Student: The target is the cytotoxic translational repressor of a toxin-antitoxin stability system from Pseudomonadota.

Target sequence: MTWTVILTGRAYKQLKKLPTTIQDLADAAIHDLEAAGPKPMGWDVRKTGDDEYRLRLTYRYRMRYRVVGGQLQIEVFYLGHRKDAYR

Starting nanobody, numbered sequentially: QVQLQQSGGGLVQAGGSLRLSCAASGRTFSSGSMGWFRQAPGKEREFVGGIYLRDGSTTYADSVRGRFTISRDDAKATVYLQMNSLKPEDTAVYYCATRRWPTRSPLDESDFIWGQGTQVTVSS

Co-folded model of the target and the binder:
């Protein structure tokens, strides 16, 4: 079963500006989200709302995403420093 | 990290055919899109066609519709551009491009990952 993972334009640009090591971790996380859905094994994931999740790339960097449009779709809407991840 | 390696191309007579290849490395070839672009000397780069990797749907520029076909081989993480009925005006450097991360939002071409380019020359 394969999940569709899409970044918002904002999240894409956020990720582009991060260090390359963090970009590589995000690649791996996106791949695992595509394969396993919103709670992939081997990542520190917290549910932060009804359809919202936070994945730890490192202790400083976070990926936030939501399940959208019913099943099998994940929209990544934040990639950045943990101190800026919540509003 | 994603890299795009192009192959194919070369010199062909008008009316002939060529197939270009664009192989992706470094990630699963399952989402996002791949596009083909071309640039003739002294001209701006132009869109040729593209494929959405999720469902395989394709789009083409009017100048190549009916002559060019985009296909893929998921096992090889490769997209192909089949060019038939080639004309001298198809002469250009051809590039494949992809977005490093999947998005539906419009992005500038500077946000794409580009292949190295391959020359196609069509003689009369």
């Amino acid at each position: 079963m394969t999940w569709t993972v899409i970044l918002t334009g904002r999240a894409y640009k956020q990720l582009k500006k991060l260090p390359t090591t963090i970009q590589d971790l995000a690649d791996a996380a996106i791949h695992d989200l595509e394969a396993a859905g919103p709670k992939p094994m081997g990542w520190d994931v917290r549910k932060t709302g009804d359809d919202e999740y936070r994945l730890r790339l490192t202790y400083r960097y976070r990926m936030r995403y939501r399940v959208v449009g019913g099943q099998l779709q994940i929209e990544v809407f934040y990639l950045g420093h943990r101190k800026d991840a919540y509003r | 990290q994603v890299q795009l390696q192009q192959s194919g191309g070369g010199l062909v007579q008008a009316g002939g055919s060529l197939r270009l290849s664009c192989a992706a490395s470094g990630r699963t070839f399952s989402s996002g899109s791949m596009g083909w672009f071309r640039q003739a000397p002294g001209k701006e780069r132009e869109f040729v066609g593209g494929i959405y990797l999720r469902d395989g749907s394709t789009t083409y520029a009017d100048s190549v519709r009916g002559r060019f076909t985009i296909s893929r081989d998921d096992a090889k993480a490769t997209v192909y551009l089949q060019m038939n009925s080639l004309k001298p005006e198809d002469t250009a450097v051809y590039y494949c491009a992809t977005r490093r991360w999947p998005t539906r939002s419009p992005l500038d071409e500077s946000d794409f990952i580009w292949g190295q380019g391959t020359q196609v020359t069509v003689s009369s």

Tutor: Every structure and binding outcome here is computed from models of the two proteins together, not measured.

Student: What does R27Y+T28Y+L107F do to the nanobody?

Tutor: It is predicted to impair binding. The binder's Arg27 and Thr28, in CDR1, have no lasting target contact, while Leu107 in CDR3 rests against target Tyr12. With aromatic rings at all three positions, the candidate has no reliable placement on the target, so the contacts cannot show which mutation matters.

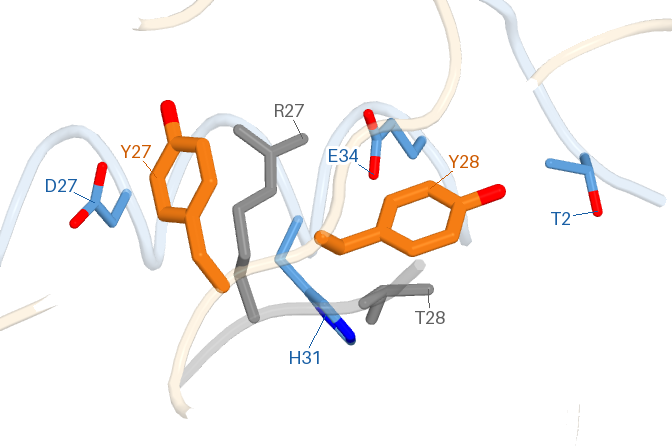
T28Y and R27Y near target Asp27, His31 and Glu34, with old side chains gray, new ones orange and target residues blue. Only one of the repeated predictions is pictured each time, with dashes for its possible hydrogen bonds; the text counts only contacts that most of the models share.

Student: Back on the starting design, what about T28M+T103V?

Tutor: That is expected to reduce affinity. Thr103 in CDR3 hydrogen-bonds to the backbone of target Leu7 and lies against Tyr12. Valine has a similar shape but no hydroxyl, a plausible cost, though the complex is uncertain and Met28 could contribute.

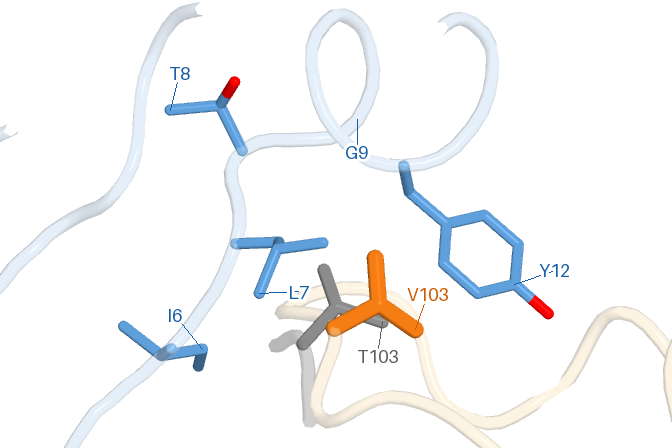
T103V beside target Leu7 and Tyr12.

Student: And S31G+W101R+P102L?

Tutor: A predicted loss, with no dependable binding geometry. Trp101 in CDR3 nestles among target Leu7, Tyr12, Leu15, Lys16 and Gln23 and hydrogen-bonds to Asp27. Arginine probably suits this partly hydrophobic patch poorly. The candidate also replaces Pro102, whose backbone bonds with that of target Leu7, and CDR1's Ser31, which grazes target Glu34.

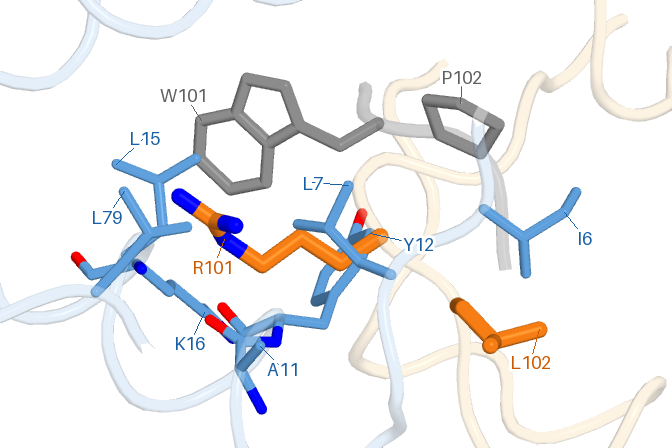
W101R and P102L with target Leu7, Tyr12, Leu15 and Lys16.

Student: How does T103R+L107R fare?

Tutor: It is predicted to weaken binding. Both original residues touch target Tyr12, and Thr103 also bonds to Leu7. The new arrangement is unresolved, but long, positive arginines may crowd this area or be repelled by target Lys13.

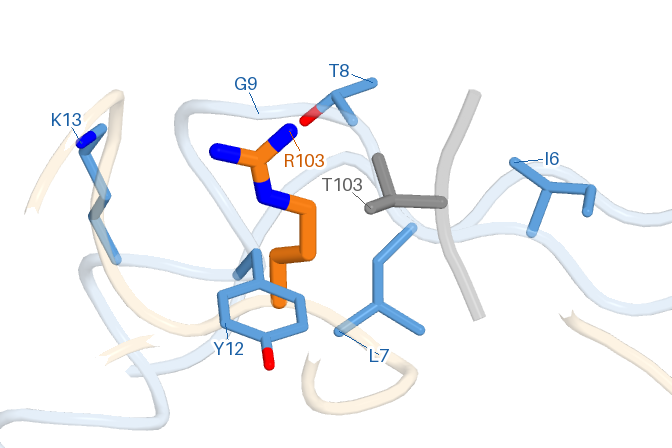
T103R near target Leu7, Tyr12 and Lys13.

Student: What happens with S31K+W101V+S105F?

Tutor: Affinity is expected to fall, and the model finds no convincing fit. Valine can neither cover Trp101's broad patch nor bond to target Asp27. Phenylalanine lacks the hydroxyl that Ser105 in CDR3 offers the backbone of target Gly9. Either could matter, as could lysine at the lightly engaged position 31.

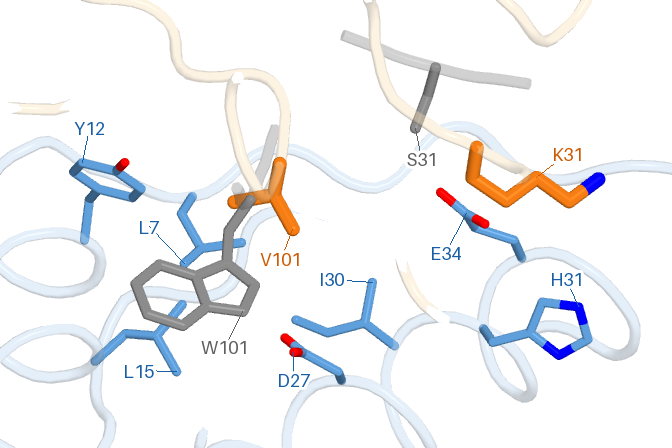
W101V and S31K with target Leu7, Tyr12, Asp27 and Glu34.

Student: What about T28H+R100S+P102H?

Tutor: The prediction is impaired binding. Arg100 in CDR3 forms salt bridges with target Asp24 and Asp27 and hydrogen-bonds to Gln23, while its backbone bonds to Tyr12. Serine has neither the charge nor the reach for those bridges. That is a likely explanation, although the histidines and an uncertain complex cloud it.

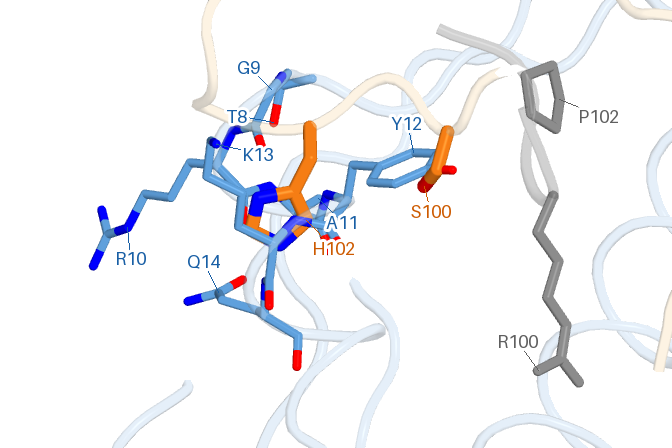
R100S and P102H near target Gly9, Arg10 and Tyr12.

Student: And T28S+P102K+D111G?

Tutor: This too is expected to reduce affinity, leaving the binder's position in doubt. Asp111 in CDR3 pairs with target Lys13 and Lys16, and its backbone bonds to Tyr12. Glycine removes that negative charge, and replacing the rigid Pro102 may loosen the backbone contact with target Leu7.

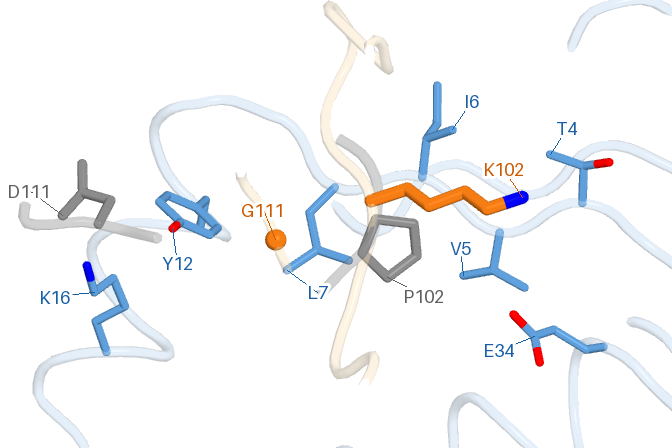
P102K and D111G with target Leu7, Tyr12 and Lys16.

Student: How about S31Q+P102T+L107P?

Tutor: A predicted loss, without a trustworthy complex. The candidate lengthens residue 31 near target Glu34, removes the proline beside Leu7 and puts one where Leu107 meets Tyr12. Proline restricts the backbone, so these swaps could reshape CDR3.

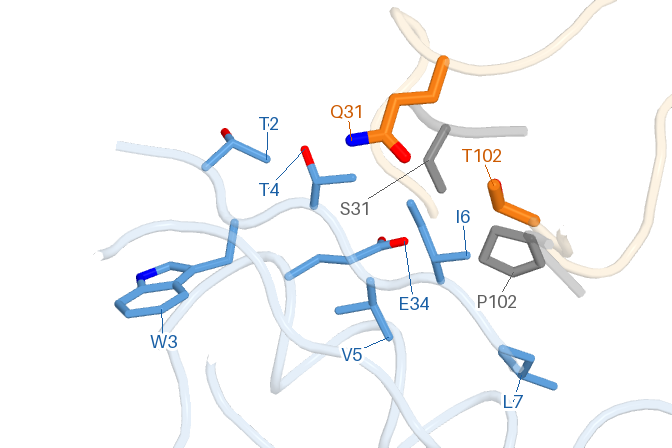
P102T and S31Q near target Val5, Leu7 and Glu34.

Student: What does S31H+R54N+R99M do?

Tutor: Predicted binding is essentially unchanged, so the starting design remains the best so far. Ser31 and CDR2's Arg54 only brush target Glu34 and Thr4, respectively, and their replacements make no persistent contact. Met99 in CDR3 lies against target Tyr12 as Arg99 does, suggesting that a long, flexible side chain can serve there without a charge.

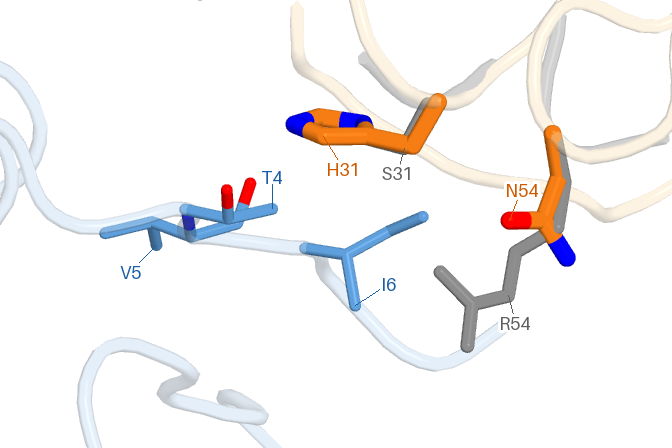
S31H and R54N beside target Thr4, Val5 and Ile6.

Student: And T103S+S105D?

Tutor: Those are predicted to impair binding, and no clear docking emerges. Serine keeps Thr103's hydroxyl but drops a methyl group that may help it sit against target Tyr12. Aspartate normally cannot donate a hydrogen bond, which may spoil Ser105's link to the backbone of target Gly9.

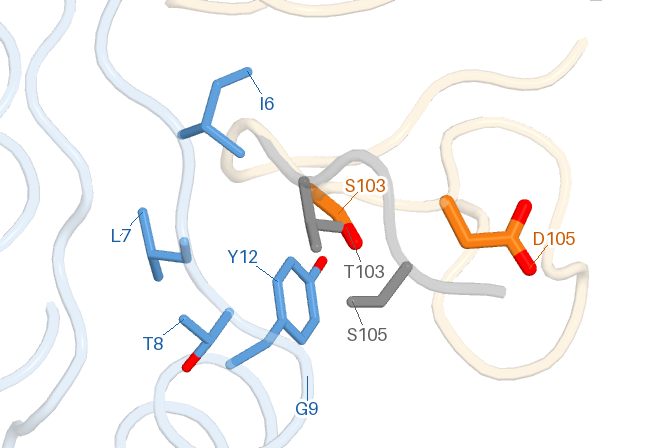
T103S and S105D with target Leu7, Gly9 and Tyr12.

Student: What about R27Y+R104S+L107F?

Tutor: This is predicted to improve binding and becomes the best design so far. In CDR3, Arg104 leans on target Ile6, whereas Ser104 makes a backbone-to-backbone hydrogen bond with Leu7. Binder Asp111 now lies against target Tyr12, though Ser105 loses its bond to Gly9. Neither Tyr27 nor Phe107 holds a steady contact. The smaller serine may let the backbones approach, but the first candidate, which shares the other two mutations, also carries T28Y, so R104S is not isolated.

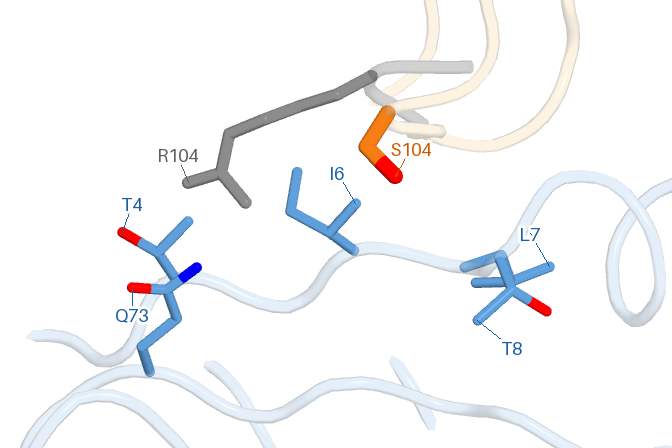
R104S beside target Ile6, Leu7 and Thr8.

Student: With those three mutations carried forward, what does R100F+S105G do?

Tutor: It is expected to reduce affinity sharply, with no credible placement. Ser105 now only skims target Gly9, so suspicion falls mainly on losing Arg100. A phenyl ring cannot replace its salt bridges to target Asp24 and Asp27 or its bond to Gln23.

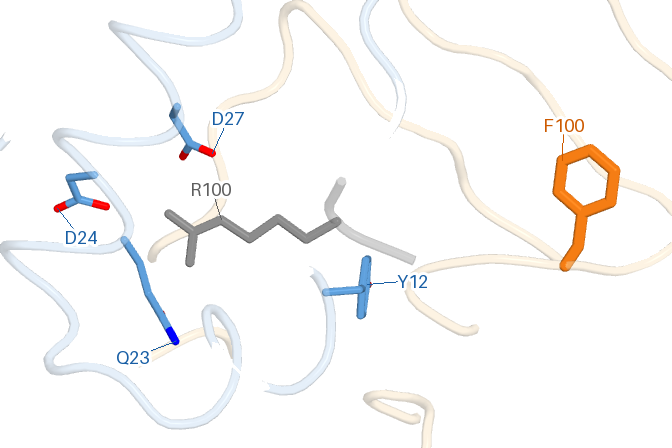
R100F with target Tyr12, Gln23, Asp24 and Asp27.

Student: And R99F+S104K+D108K?

Tutor: A large predicted loss. Asp108 in CDR3 forms a salt bridge with target Lys13, and lysine could turn that attraction into repulsion. The candidate also puts a long side chain at 104, by target Leu7, and a rigid ring at 99, by Tyr12. The complex is too uncertain to separate these effects.

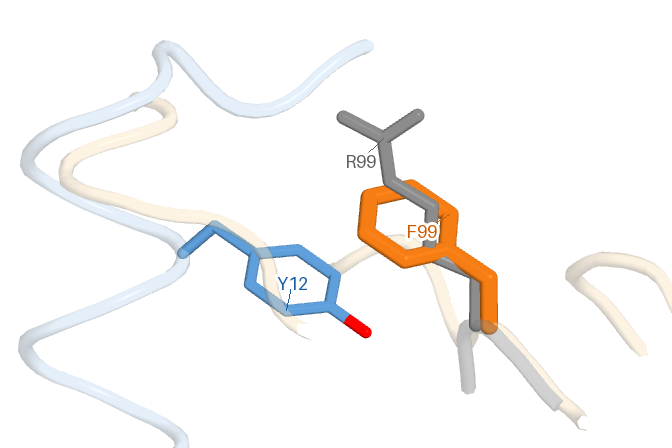
R99F next to target Tyr12.

Student: How does R100L+W101F+P102N fare?

Tutor: It is predicted to impair binding severely, and the pose is unreliable. Leucine gives up Arg100's charge, phenylalanine lacks the ring NH that Trp101 offers target Asp27, and asparagine frees the backbone beside target Leu7. Hydrophobic bulk alone seems insufficient here.

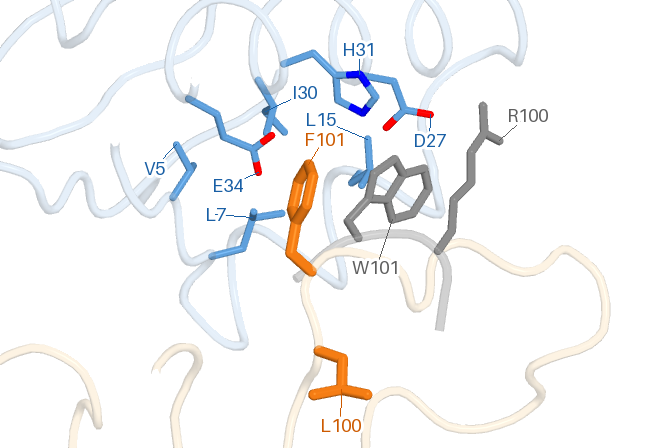
W101F and R100L near target Leu7, Leu15 and Asp27.

Student: What about S104R+S105K?

Tutor: Expected affinity drops steeply, with no well-defined complex. This restores arginine where Ser104 bonds to target Leu7 and adds lysine beside Gly9. Crowding, or repulsion from target Arg10 and Lys13, could be responsible.

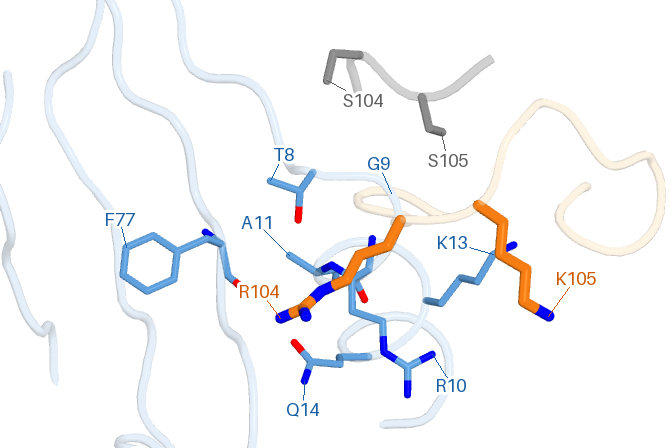
S104R and S105K near target Gly9, Arg10 and Lys13.

Student: And W101V+T103N?

Tutor: The predicted loss is large, and the binder's placement is doubtful. Valine again strips away Trp101's broad contact and its bond to target Asp27. Asparagine can hydrogen-bond, but may not copy Thr103's close fit against target Leu7 and Tyr12.

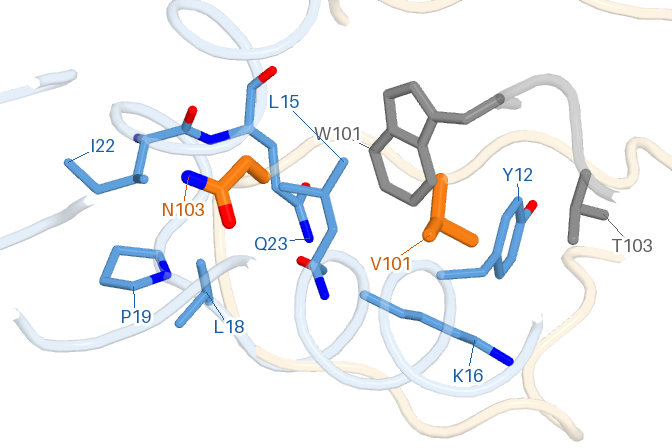
W101V and T103N with target Tyr12, Leu15, Lys16 and Gln23.

Student: What happens with T103M+S110Q?

Tutor: Binding is predicted to be much weaker. Methionine lacks Thr103's hydroxyl for target Leu7. Ser110 in CDR3 bonds to target Lys16 through its backbone, which glutamine could in principle preserve. That points tentatively to position 103, but there is no reliable structure to confirm it.

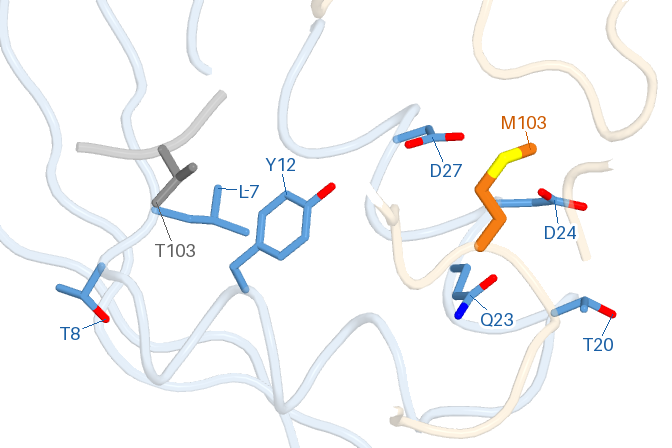
T103M with target Leu7, Thr8 and Tyr12.

Student: How about S31A+S104V?

Tutor: That is expected to reduce affinity greatly, with no settled pose. In the best design so far, binder Ser31 hydrogen-bonds to target Glu34, and alanine removes its hydroxyl. Branched valine may also disturb the backbone bond between Ser104 and target Leu7.

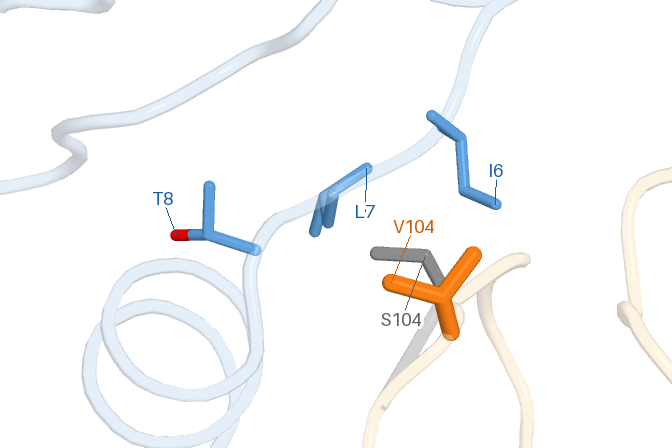
S104V beside target Ile6, Leu7 and Thr8.

Student: And T28Y+S30L?

Tutor: A large predicted gain, so both mutations are kept. Thr28 and Ser30 in CDR1 have no stable target contact. Now Tyr28 lightly touches target Glu34, and Leu30's backbone hydrogen-bonds to it. Their neighbors engage too: binder Tyr27 meets target Ala28, and binder Phe29 meets target Asp27 and Ile30. Meanwhile, Ser110 loses its bond to target Lys16, and Asp111 no longer rests on Tyr12. The pair probably helps by settling CDR1 against the target helix, though neither can take sole credit. T28Y also appears in the first candidate, so its effect may depend on context.

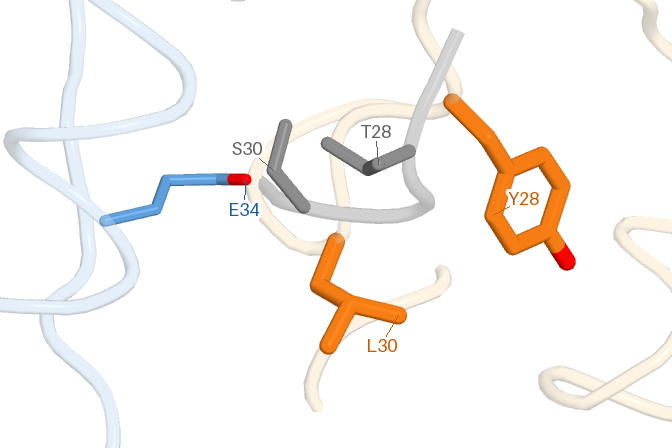
S30L and T28Y near target Glu34.

Student: Which design is best overall?

Tutor: This one, carrying R27Y+T28Y+S30L+R104S+L107F. It is predicted to bind far better than the starting nanobody, with moderate confidence in the interface.

Final sequence: QVQLQQSGGGLVQAGGSLRLSCAASGYYFLSGSMGWFRQAPGKEREFVGGIYLRDGSTTYADSVRGRFTISRDDAKATVYLQMNSLKPEDTAVYYCATRRWPTSSPFDESDFIWGQGTQVTVSS

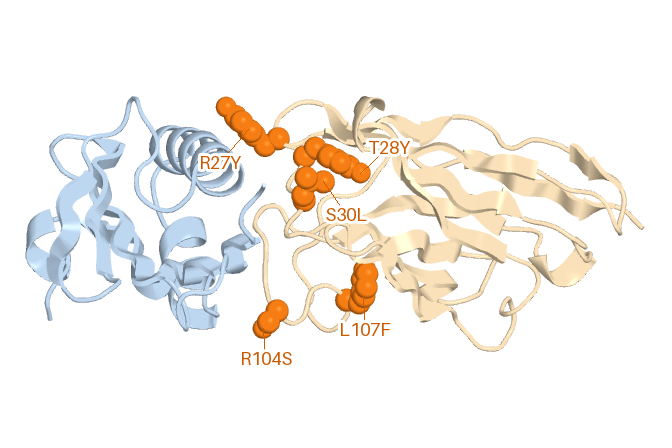
The whole final complex, with the target pale blue, the binder pale orange and side chains that differ from the start as orange spheres.

Student: What does this target want from a binder?

Tutor: The predictions favor a CDR3 core with a long, positive Arg100 for target Asp24 and Asp27, a broad Trp101 that covers the patch around Tyr12 and Leu15 while bonding to Asp27, and a rigid Pro102 against Ile6, Leu7 and Ile30. Binder Arg99 lies on target Tyr12, where methionine appears tolerable, and acidic Asp111 pairs with target Lys16.

They also favor an engaged CDR1, with aromatic Tyr27 and Phe29 against the target helix around His31, and Leu30's backbone and Ser31 bonding to target Glu34. Binder Ser31 and Arg54 add hydrogen bonds along the target's N-terminal stretch, from Thr2 to Val5.

The models argue for keeping small hydroxyl residues, Thr103 and Ser104, and for avoiding substitutions at 100 to 102, extra positive charge from 103 to 108, and loss of the aspartates facing target lysines. Since every candidate combines mutations, these preferences for individual positions remain inferences.